The target is a DinB family protein from a Chitinophagales bacterium.

Target sequence: MSTCNRIADQFAKLFEGDSWIDVNIISTLSTVSAQQAAKKFLGISNSLWEIVNHMIGWREAILKKVMGENISSPDNNFFETITDTSDKAWQETLKRIMASQHMWMKMLEAMNDDQLDEILQPDNQTKYHLIEGILQHDAYHLGQIVLLKKLHE

Starting binder sequence: SLEEKERLIKEVGDLIEELEAKGKVELTYYPHTASYASFILFDEDGKIINLYLDKNSPKFEKTVEKAIEILKKLQ

In silico complex, binder last:
Amino acid sequence: MSTCNRIADQFAKLFEGDSWIDVNIISTLSTVSAQQAAKKFLGISNSLWEIVNHMIGWREAILKKVMGENISSPDNNFFETITDTSDKAWQETLKRIMASQHMWMKMLEAMNDDQLDEILQPDNQTKYHLIEGILQHDAYHLGQIVLLKKLHE
Amino acid sequence: SLEEKERLIKEVGDLIEELEAKGKVELTYYPHTASYASFILFDEDGKIINLYLDKNSPKFEKTVEKAIEILKKLQ
Repeated sequence: MSTCNRIADQFAKLFEGDSWIDVNIISTLSTVSAQQAAKKFLGISNSLWEIVNHMIGWREAILKKVMGENISSPDNNFFETITDTSDKAWQETLKRIMASQHMWMKMLEAMNDDQLDEILQPDNQTKYHLIEGILQHDAYHLGQIVLLKKLHE
Repeated sequence: SLEEKERLIKEVGDLIEELEAKGKVELTYYPHTASYASFILFDEDGKIINLYLDKNSPKFEKTVEKAIEILKKLQ
């Protein structure tokens, strides 16, 4: 099995499968209502929903960068203000992170291992480091989401 | 065998297709690789159902049975 396919397997396990850390993004988010996602806690900078938006923003931006686009992060670091807190809006957010996963899986499955060592400018990092960075970023924020869920229980 | 596992995954997929035709679910994301198949659905209430079928798990057949049980409750 190629290194790209092994990385794709890790993305899949962390997203919807049997991850090494015993939690995954989909099973965690499936237990969250729109109201729970929108709730802000005193002393905590971001709601669960804002963290999910931040994850989506970075997933989409890094995917484009790995595919050869010049992308810069916005001033708000993808922590978009939530103005529509309806169930429908939350479903659309969940569909957006799923769409990002679809695109990531397609890119990884089509990638040759030789491409992982390509250096991307201007940050002078390999595609491998950027791809691994998203996996780490997902796991980090999943931990924050799990903690935020416990505050609702 | 792998052929038996693919047949069982097809059985799950066929049941989902029936439910989607009846408006009981919306199939949103359904990856299928050499190692696993997943079906991620929204039910009528907008709740996520995640059916993760790991072909390499010794409990694969039991996982399929549970997936079918969940889907039959939606009929």

Every structure and every effect on binding described here comes from computation, not from experiment.

Is the predicted effect of the binder swaps Y29N and Y52N on affinity positive, negative, or null? Negative. Tyr29, on the binder's first strand, lies against target Phe15, Met98, Gln101 and His102, while Tyr52, on the third, covers target Glu16, Gly17 and Asp18. The smaller asparagines only graze the target, so lost aromatic surface probably explains the drop. The starting binder remains the parent sequence.

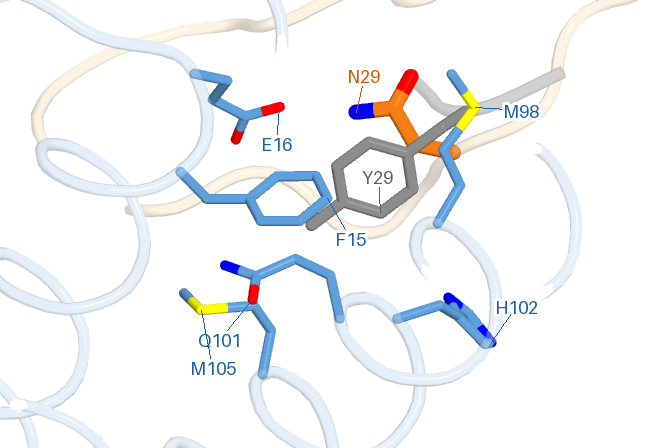
Y29N near target Phe15, Met98, Gln101 and His102, with the old side chain gray, the new one orange and target residues blue. Only one of the repeated predictions is pictured each time, with dashes for its possible hydrogen bonds; the description keeps to bonds found in a majority of the models.

Are I40M and Y52K predicted to be neutral as far as binding goes? No, they are strongly detrimental. Ile40, on the binder's second strand, rests against target Glu16, Ile26 and Met98. With flexible chains replacing both this branched residue and the Tyr52 ring, the binder cannot be placed reliably, so there are no new contacts to show which swap matters.

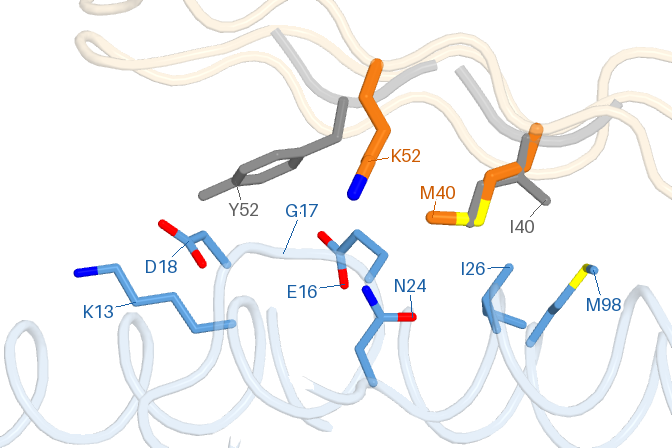
I40M and Y52K with target Glu16, Gly17, Asp18, Ile26 and Met98.

Is the target expected to be bound less tightly after S38P and D45A? Yes, much less tightly. Binder Ser38, on the second strand, hydrogen bonds to target Glu16, whereas Asp45, in a loop, only brushes target Gln91. This design has no dependable bound structure. Proline removes the hydroxyl and tends to disrupt strands, making it the likelier culprit.

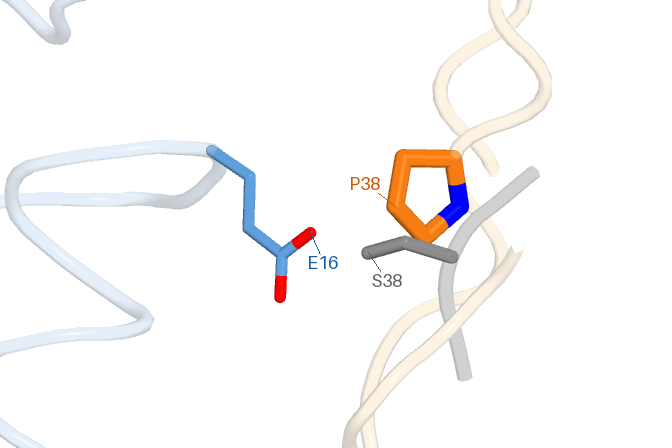
S38P beside target Glu16.

Do T28V and L51F have a positive, negative, or null effect on computed affinity? Positive, and by a wide margin. On the binder's first strand, Thr28 rests on target Met98, and Val28 reaches target Lys95 as well, although binder Phe42 loses its own contact with Met98. Position 51, on the third strand, has no lasting target contact before or after. Broader packing at 28 may help, as might an indirect effect of Phe51 on the fold, but the two cannot be separated. Both swaps enter the parent sequence.

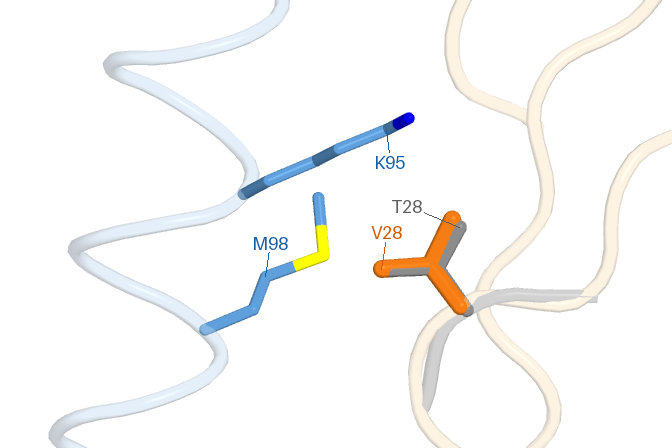
T28V with target Lys95 and Met98.

Is the pairing of Y29K and I40V neutral for modelled binding? No, it is very harmful. Binder Lys29 holds none of the tyrosine's contacts, and the shorter Val40 keeps target Met98 but no longer reaches Glu16 or Ile26. Binder Asn50 also loses its hydrogen bond to the Glu16 backbone, and Ser38 and Tyr52 lose some packing, suggesting that the whole sheet sits less snugly.

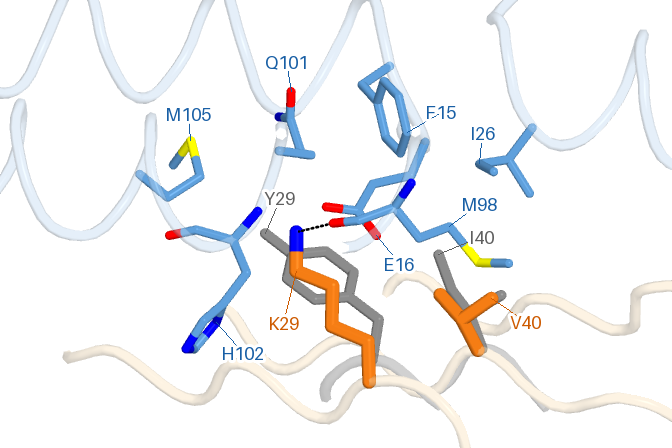
Y29K and I40V among target Phe15, Glu16, Ile26, Met98, Gln101 and His102.

Will A34K and S35N loosen the predicted hold on the target? No, it stays about as tight. Both lie in a binder loop, where position 34 makes no lasting target contact and position 35 trades a faint touch on target Asp9 for one on Met1. There seems to be little here to gain or lose, and the parent sequence stands.

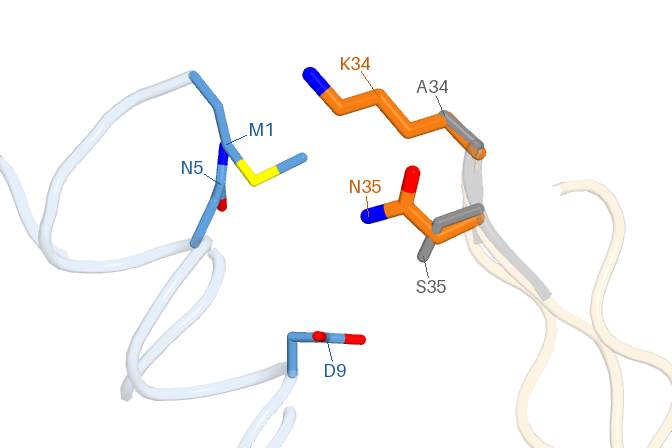
S35N and A34K near target Met1, Asn5 and Asp9.

Is the modelled effect of E26Q and G46R positive, negative, or null? Essentially null. On the binder's first strand, the salt bridge from Glu26 to target Lys95 becomes a hydrogen bond from Gln26. On the third, Gly46 hardly meets target Gln91, whereas Arg46 hydrogen bonds to it and also lies against Asp87 and Lys88. The added contacts may offset the lost charge pair, or neither may matter much. Neither swap is kept.

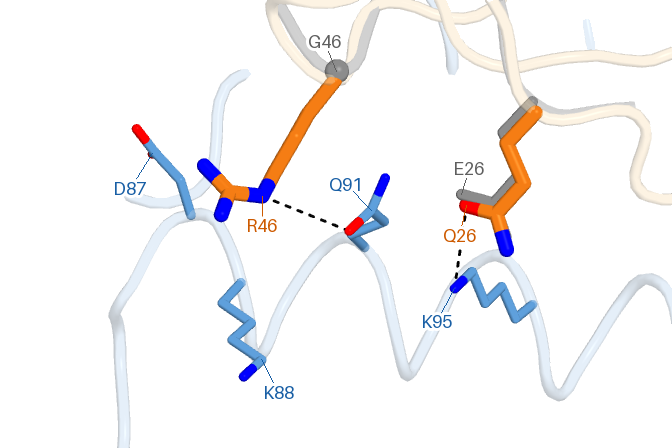
G46R and E26Q with target Asp87, Lys88, Gln91 and Lys95.

Are V28Q and S35T neutral changes for predicted binding? Yes, roughly neutral. Binder Gln28 lies against target Lys95 and Met98 just as valine does, and Thr35 merely skims target Met1. Since a polar side chain serves, reaching both target residues may count for more at 28 than being hydrophobic. The parent sequence retains Val28.

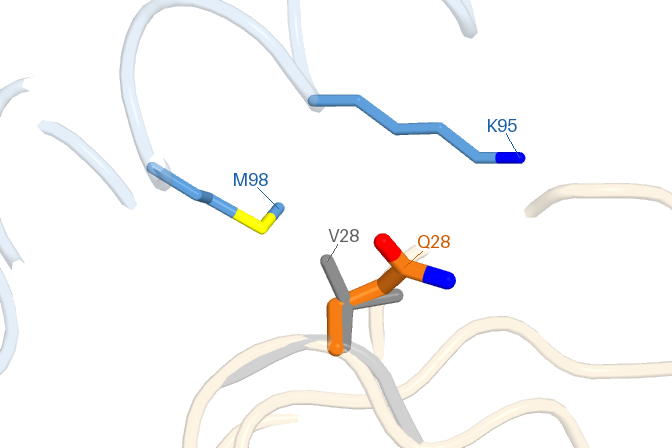
V28Q against target Lys95 and Met98.

Should the target be held less tightly, by prediction, after Y29L and N50I? Yes, far less tightly. Binder Leu29 keeps target Phe15, Gln101 and His102 but misses Met98. On the third strand, Ile50 contacts target Ile26 and Ser27, yet its nonpolar side chain cannot replace the hydrogen bond from Asn50 to the Glu16 backbone. Binder Phe42 and Ile48 also leave target Leu94. Either swap could be responsible, and minor gains in packing elsewhere do not compensate.

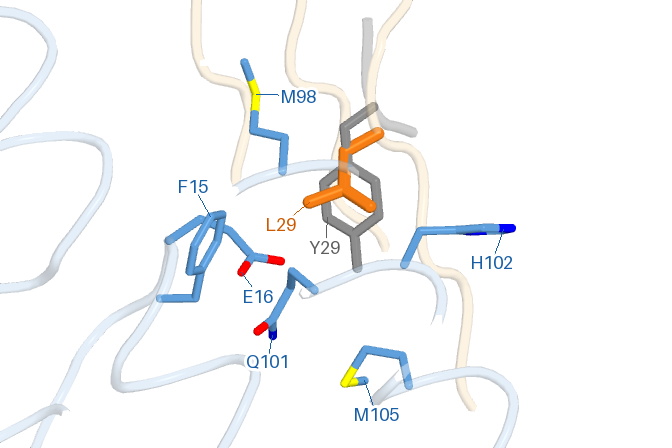
Y29L with target Phe15, Met98, Gln101 and His102.

Is the expected effect of I40V and I48H on affinity positive, negative, or null? Heavily negative. Ile48, on the binder's third strand, contacts target Ser30, Leu94 and Met98, adjoining the patch under Ile40. Shortening one isoleucine and making the other polar plausibly undermines this largely hydrophobic center, though the new complex is too uncertain to inspect.

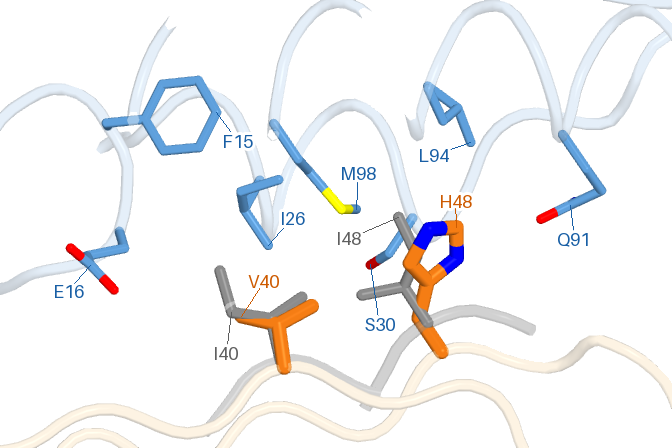
I48H and I40V with target Glu16, Ile26, Ser30, Leu94 and Met98.

Are K24R and T33S neutral as far as computed binding goes? Yes, about neutral. Both are conservative swaps in binder loops. Position 24 stays clear of the target, and Ser33 gives up only the marginal contact that threonine makes with target Glu109. Neither is carried forward.

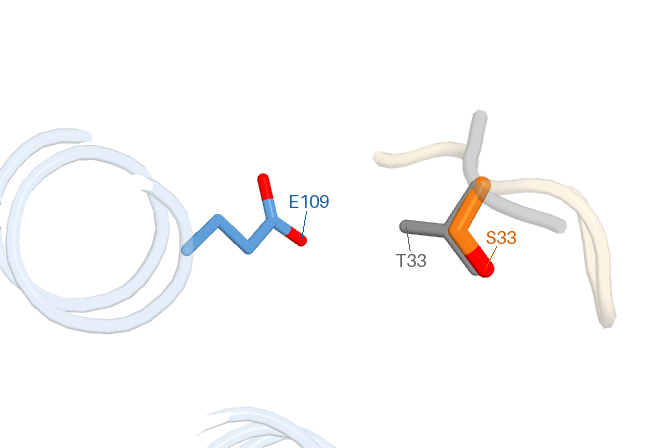
T33S near target Glu109.

Is the target predicted to be bound less tightly after I48L and T63N? No, more tightly. Binder Leu48 keeps target Ser30 and trades Leu94 and Met98 for Ile26, while binder Phe42 regains Met98. Position 63, on the binder's second helix, has no lasting target contact in either form. Leucine's different branching may suit the patch, but this design cannot assign the gain to one swap. Both join the parent sequence.

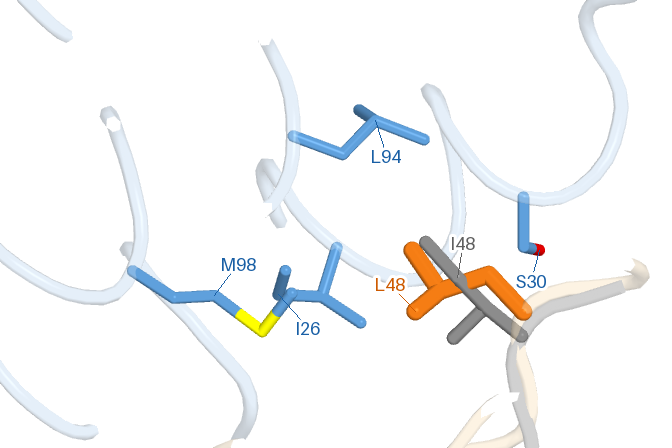
I48L among target Ile26, Ser30, Leu94 and Met98.

Do E26R and P31T have a positive, negative, or null effect on predicted affinity? Strongly negative. Binder Arg26 puts a positive charge beside target Lys95, where glutamate forms a salt bridge. Loop position 31 only grazes target Glu16 either way, yet binder Tyr29 shifts from target Phe15 to Glu16, and Ser38 and Ile40 lose their packing against Glu16. Repulsion and a loop freed of its rigid proline could both contribute.

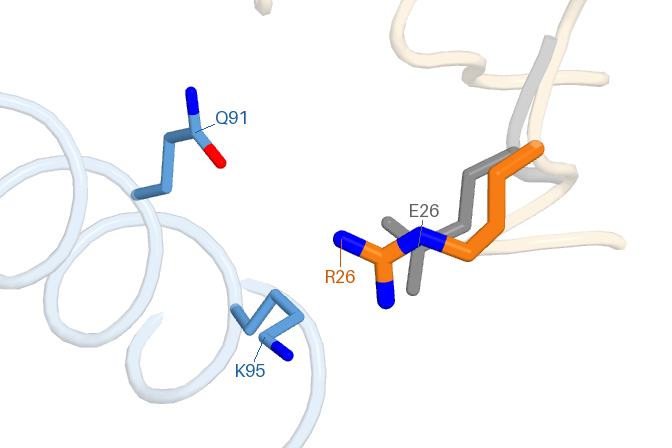
E26R near target Gln91 and Lys95.

Is the combination of T33S and I40L neutral for modelled binding? Yes, close to neutral. Binder Ser33 again loses the slight touch on target Glu109, while Leu40 preserves isoleucine's contacts with target Glu16, Ile26 and Met98. A branched hydrophobic residue of the same size appears to fill the space equally well. The parent sequence is unchanged.

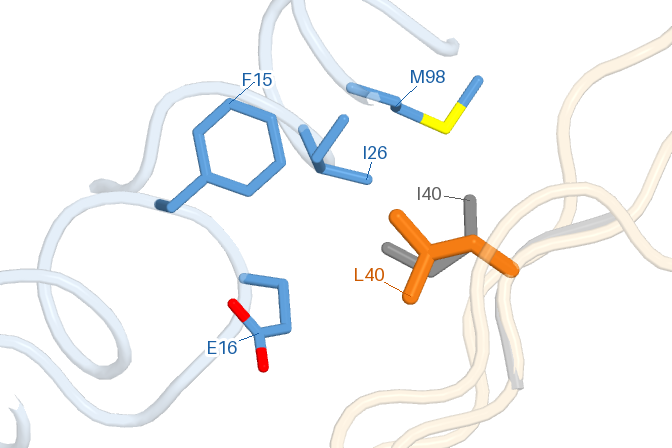
I40L with target Phe15, Glu16, Ile26 and Met98.

Will A34K and S35N, now made in the updated parent sequence, weaken predicted binding? No, it is about equally tight. Neither binder residue has a lasting target contact beforehand, and afterward Asn35 only brushes target Met1. This part of the loop again looks peripheral, and the swaps are set aside.

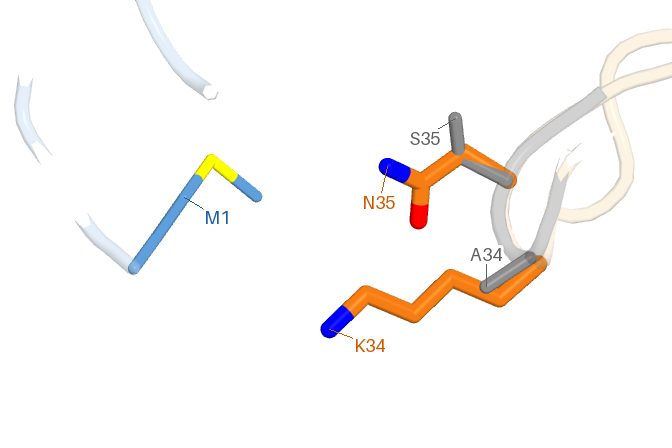
S35N and A34K near target Met1.

Is the computed effect of P31A and L48I positive, negative, or null? Negative. Binder Ile48 keeps target Ser30 and exchanges Ile26 for Met98, while Ala31 loses proline's faint contact with target Glu16. As in the design containing P31T, binder Tyr29 leaves target Phe15, and Ser38 and Ile40 stop packing against Glu16. That shared pattern suggests Pro31 helps position its neighbors.

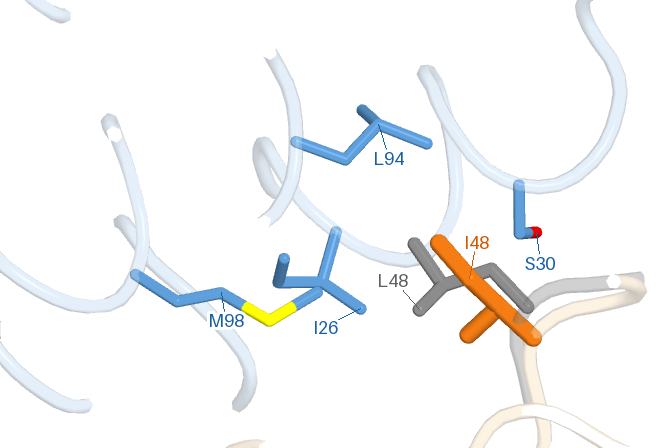
L48I with target Ile26, Ser30, Leu94 and Met98.

Are I40Y and F42Q expected to be neutral for binding? No, they are severely detrimental. Phe42, on the binder's second strand, spans target Gln91, Leu94, Lys95 and Met98. Glutamine removes that broad nonpolar face, and tyrosine may be too bulky at 40. These explanations remain tentative because no trustworthy bound arrangement emerges.

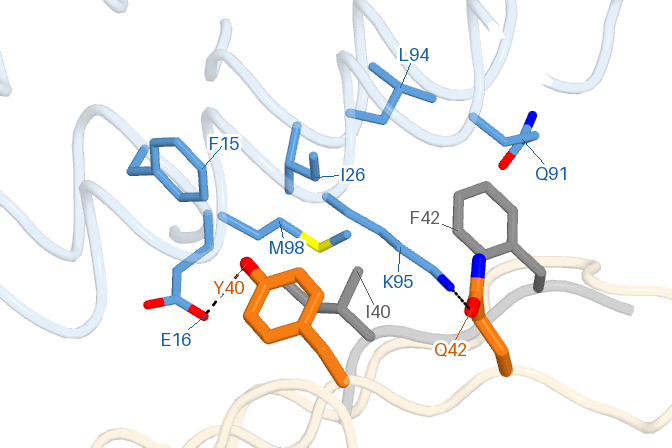
I40Y and F42Q with target Glu16, Ile26, Gln91, Leu94, Lys95 and Met98.

Will the modelled grip on the target be looser after S38K and L48M? Yes, much looser. Binder Ser38 hydrogen bonds to target Glu16 and Leu48 rests on target Ile26 and Ser30, but the new design has no reliable placement. Although lysine's charge complements Glu16, it may be too long for a spot that fits serine. Methionine could also share the blame.

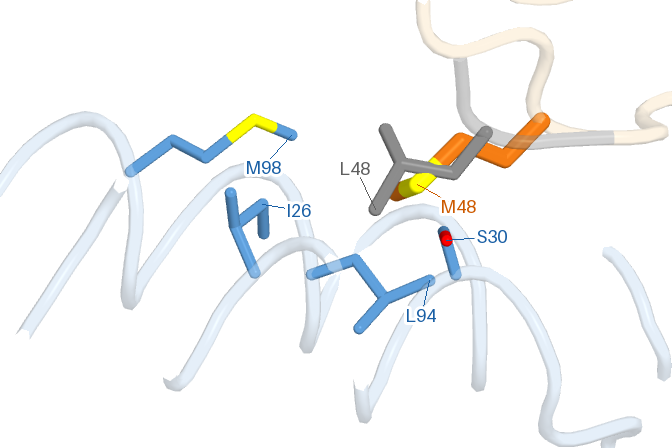
L48M near target Ile26, Ser30, Leu94 and Met98.

Is the predicted effect of T33S and L48I positive, negative, or null? About null. Binder Ser33 skims target Glu109, as threonine does, and Ile48 gives up target Ile26 for Leu94 and Met98, while binder Phe42 loses Met98. Because T33S also appears in two other neutral designs, isoleucine and leucine seem nearly interchangeable at 48. That points toward P31A as the cause of the earlier drop, and leaves the gain from I48L with T63N unexplained by the contacts. The parent sequence stays.

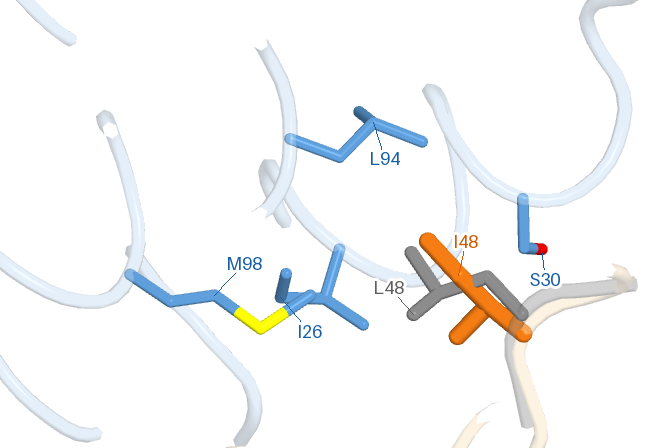
L48I beside target Ile26, Ser30, Leu94 and Met98.

The best design overall carries T28V, I48L, L51F and T63N. It is predicted to bind far better than the starting binder, and its interface is modelled with confidence.

Final binder sequence: SLEEKERLIKEVGDLIEELEAKGKVELVYYPHTASYASFILFDEDGKLINFYLDKNSPKFEKNVEKAIEILKKLQ

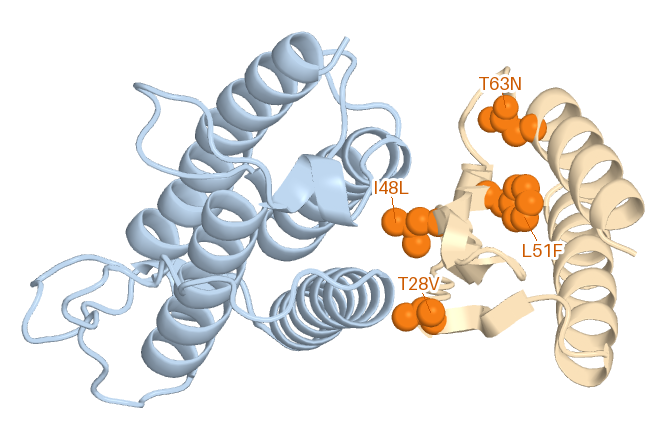
The whole final complex, with the target pale blue, the binder pale orange and side chains that differ from the start shown as orange spheres.

Against this target, the predictions favor a binder sheet that covers the hydrophobic patch formed by target Phe15, Ile26, Leu94 and Met98. That means tyrosine at binder position 29, isoleucine or leucine at 40 and 48, phenylalanine at 42, and a residue at 28, such as valine or glutamine, that reaches both Lys95 and Met98. Around target Glu16, they favor the small Ser38 hydrogen bonding to that residue, Asn50 bonding to its backbone, and Tyr52 covering the loop that follows. Binder position 26 suits glutamate, or perhaps glutamine, opposite target Lys95. Phe51 and Asn63 are worth retaining, although their roles are unclear.

Since the swaps come in pairs, individual cautions are inferences. The predictions argue against removing the interface aromatic rings or binder Pro31, placing a positive charge at 26, putting proline or a long side chain at 38, straying from leucine or isoleucine at 40 and 48, and giving up the Asn50 hydrogen bond. Binder loop positions 24 and 33 to 35 tolerate the swaps tried, with no predicted benefit.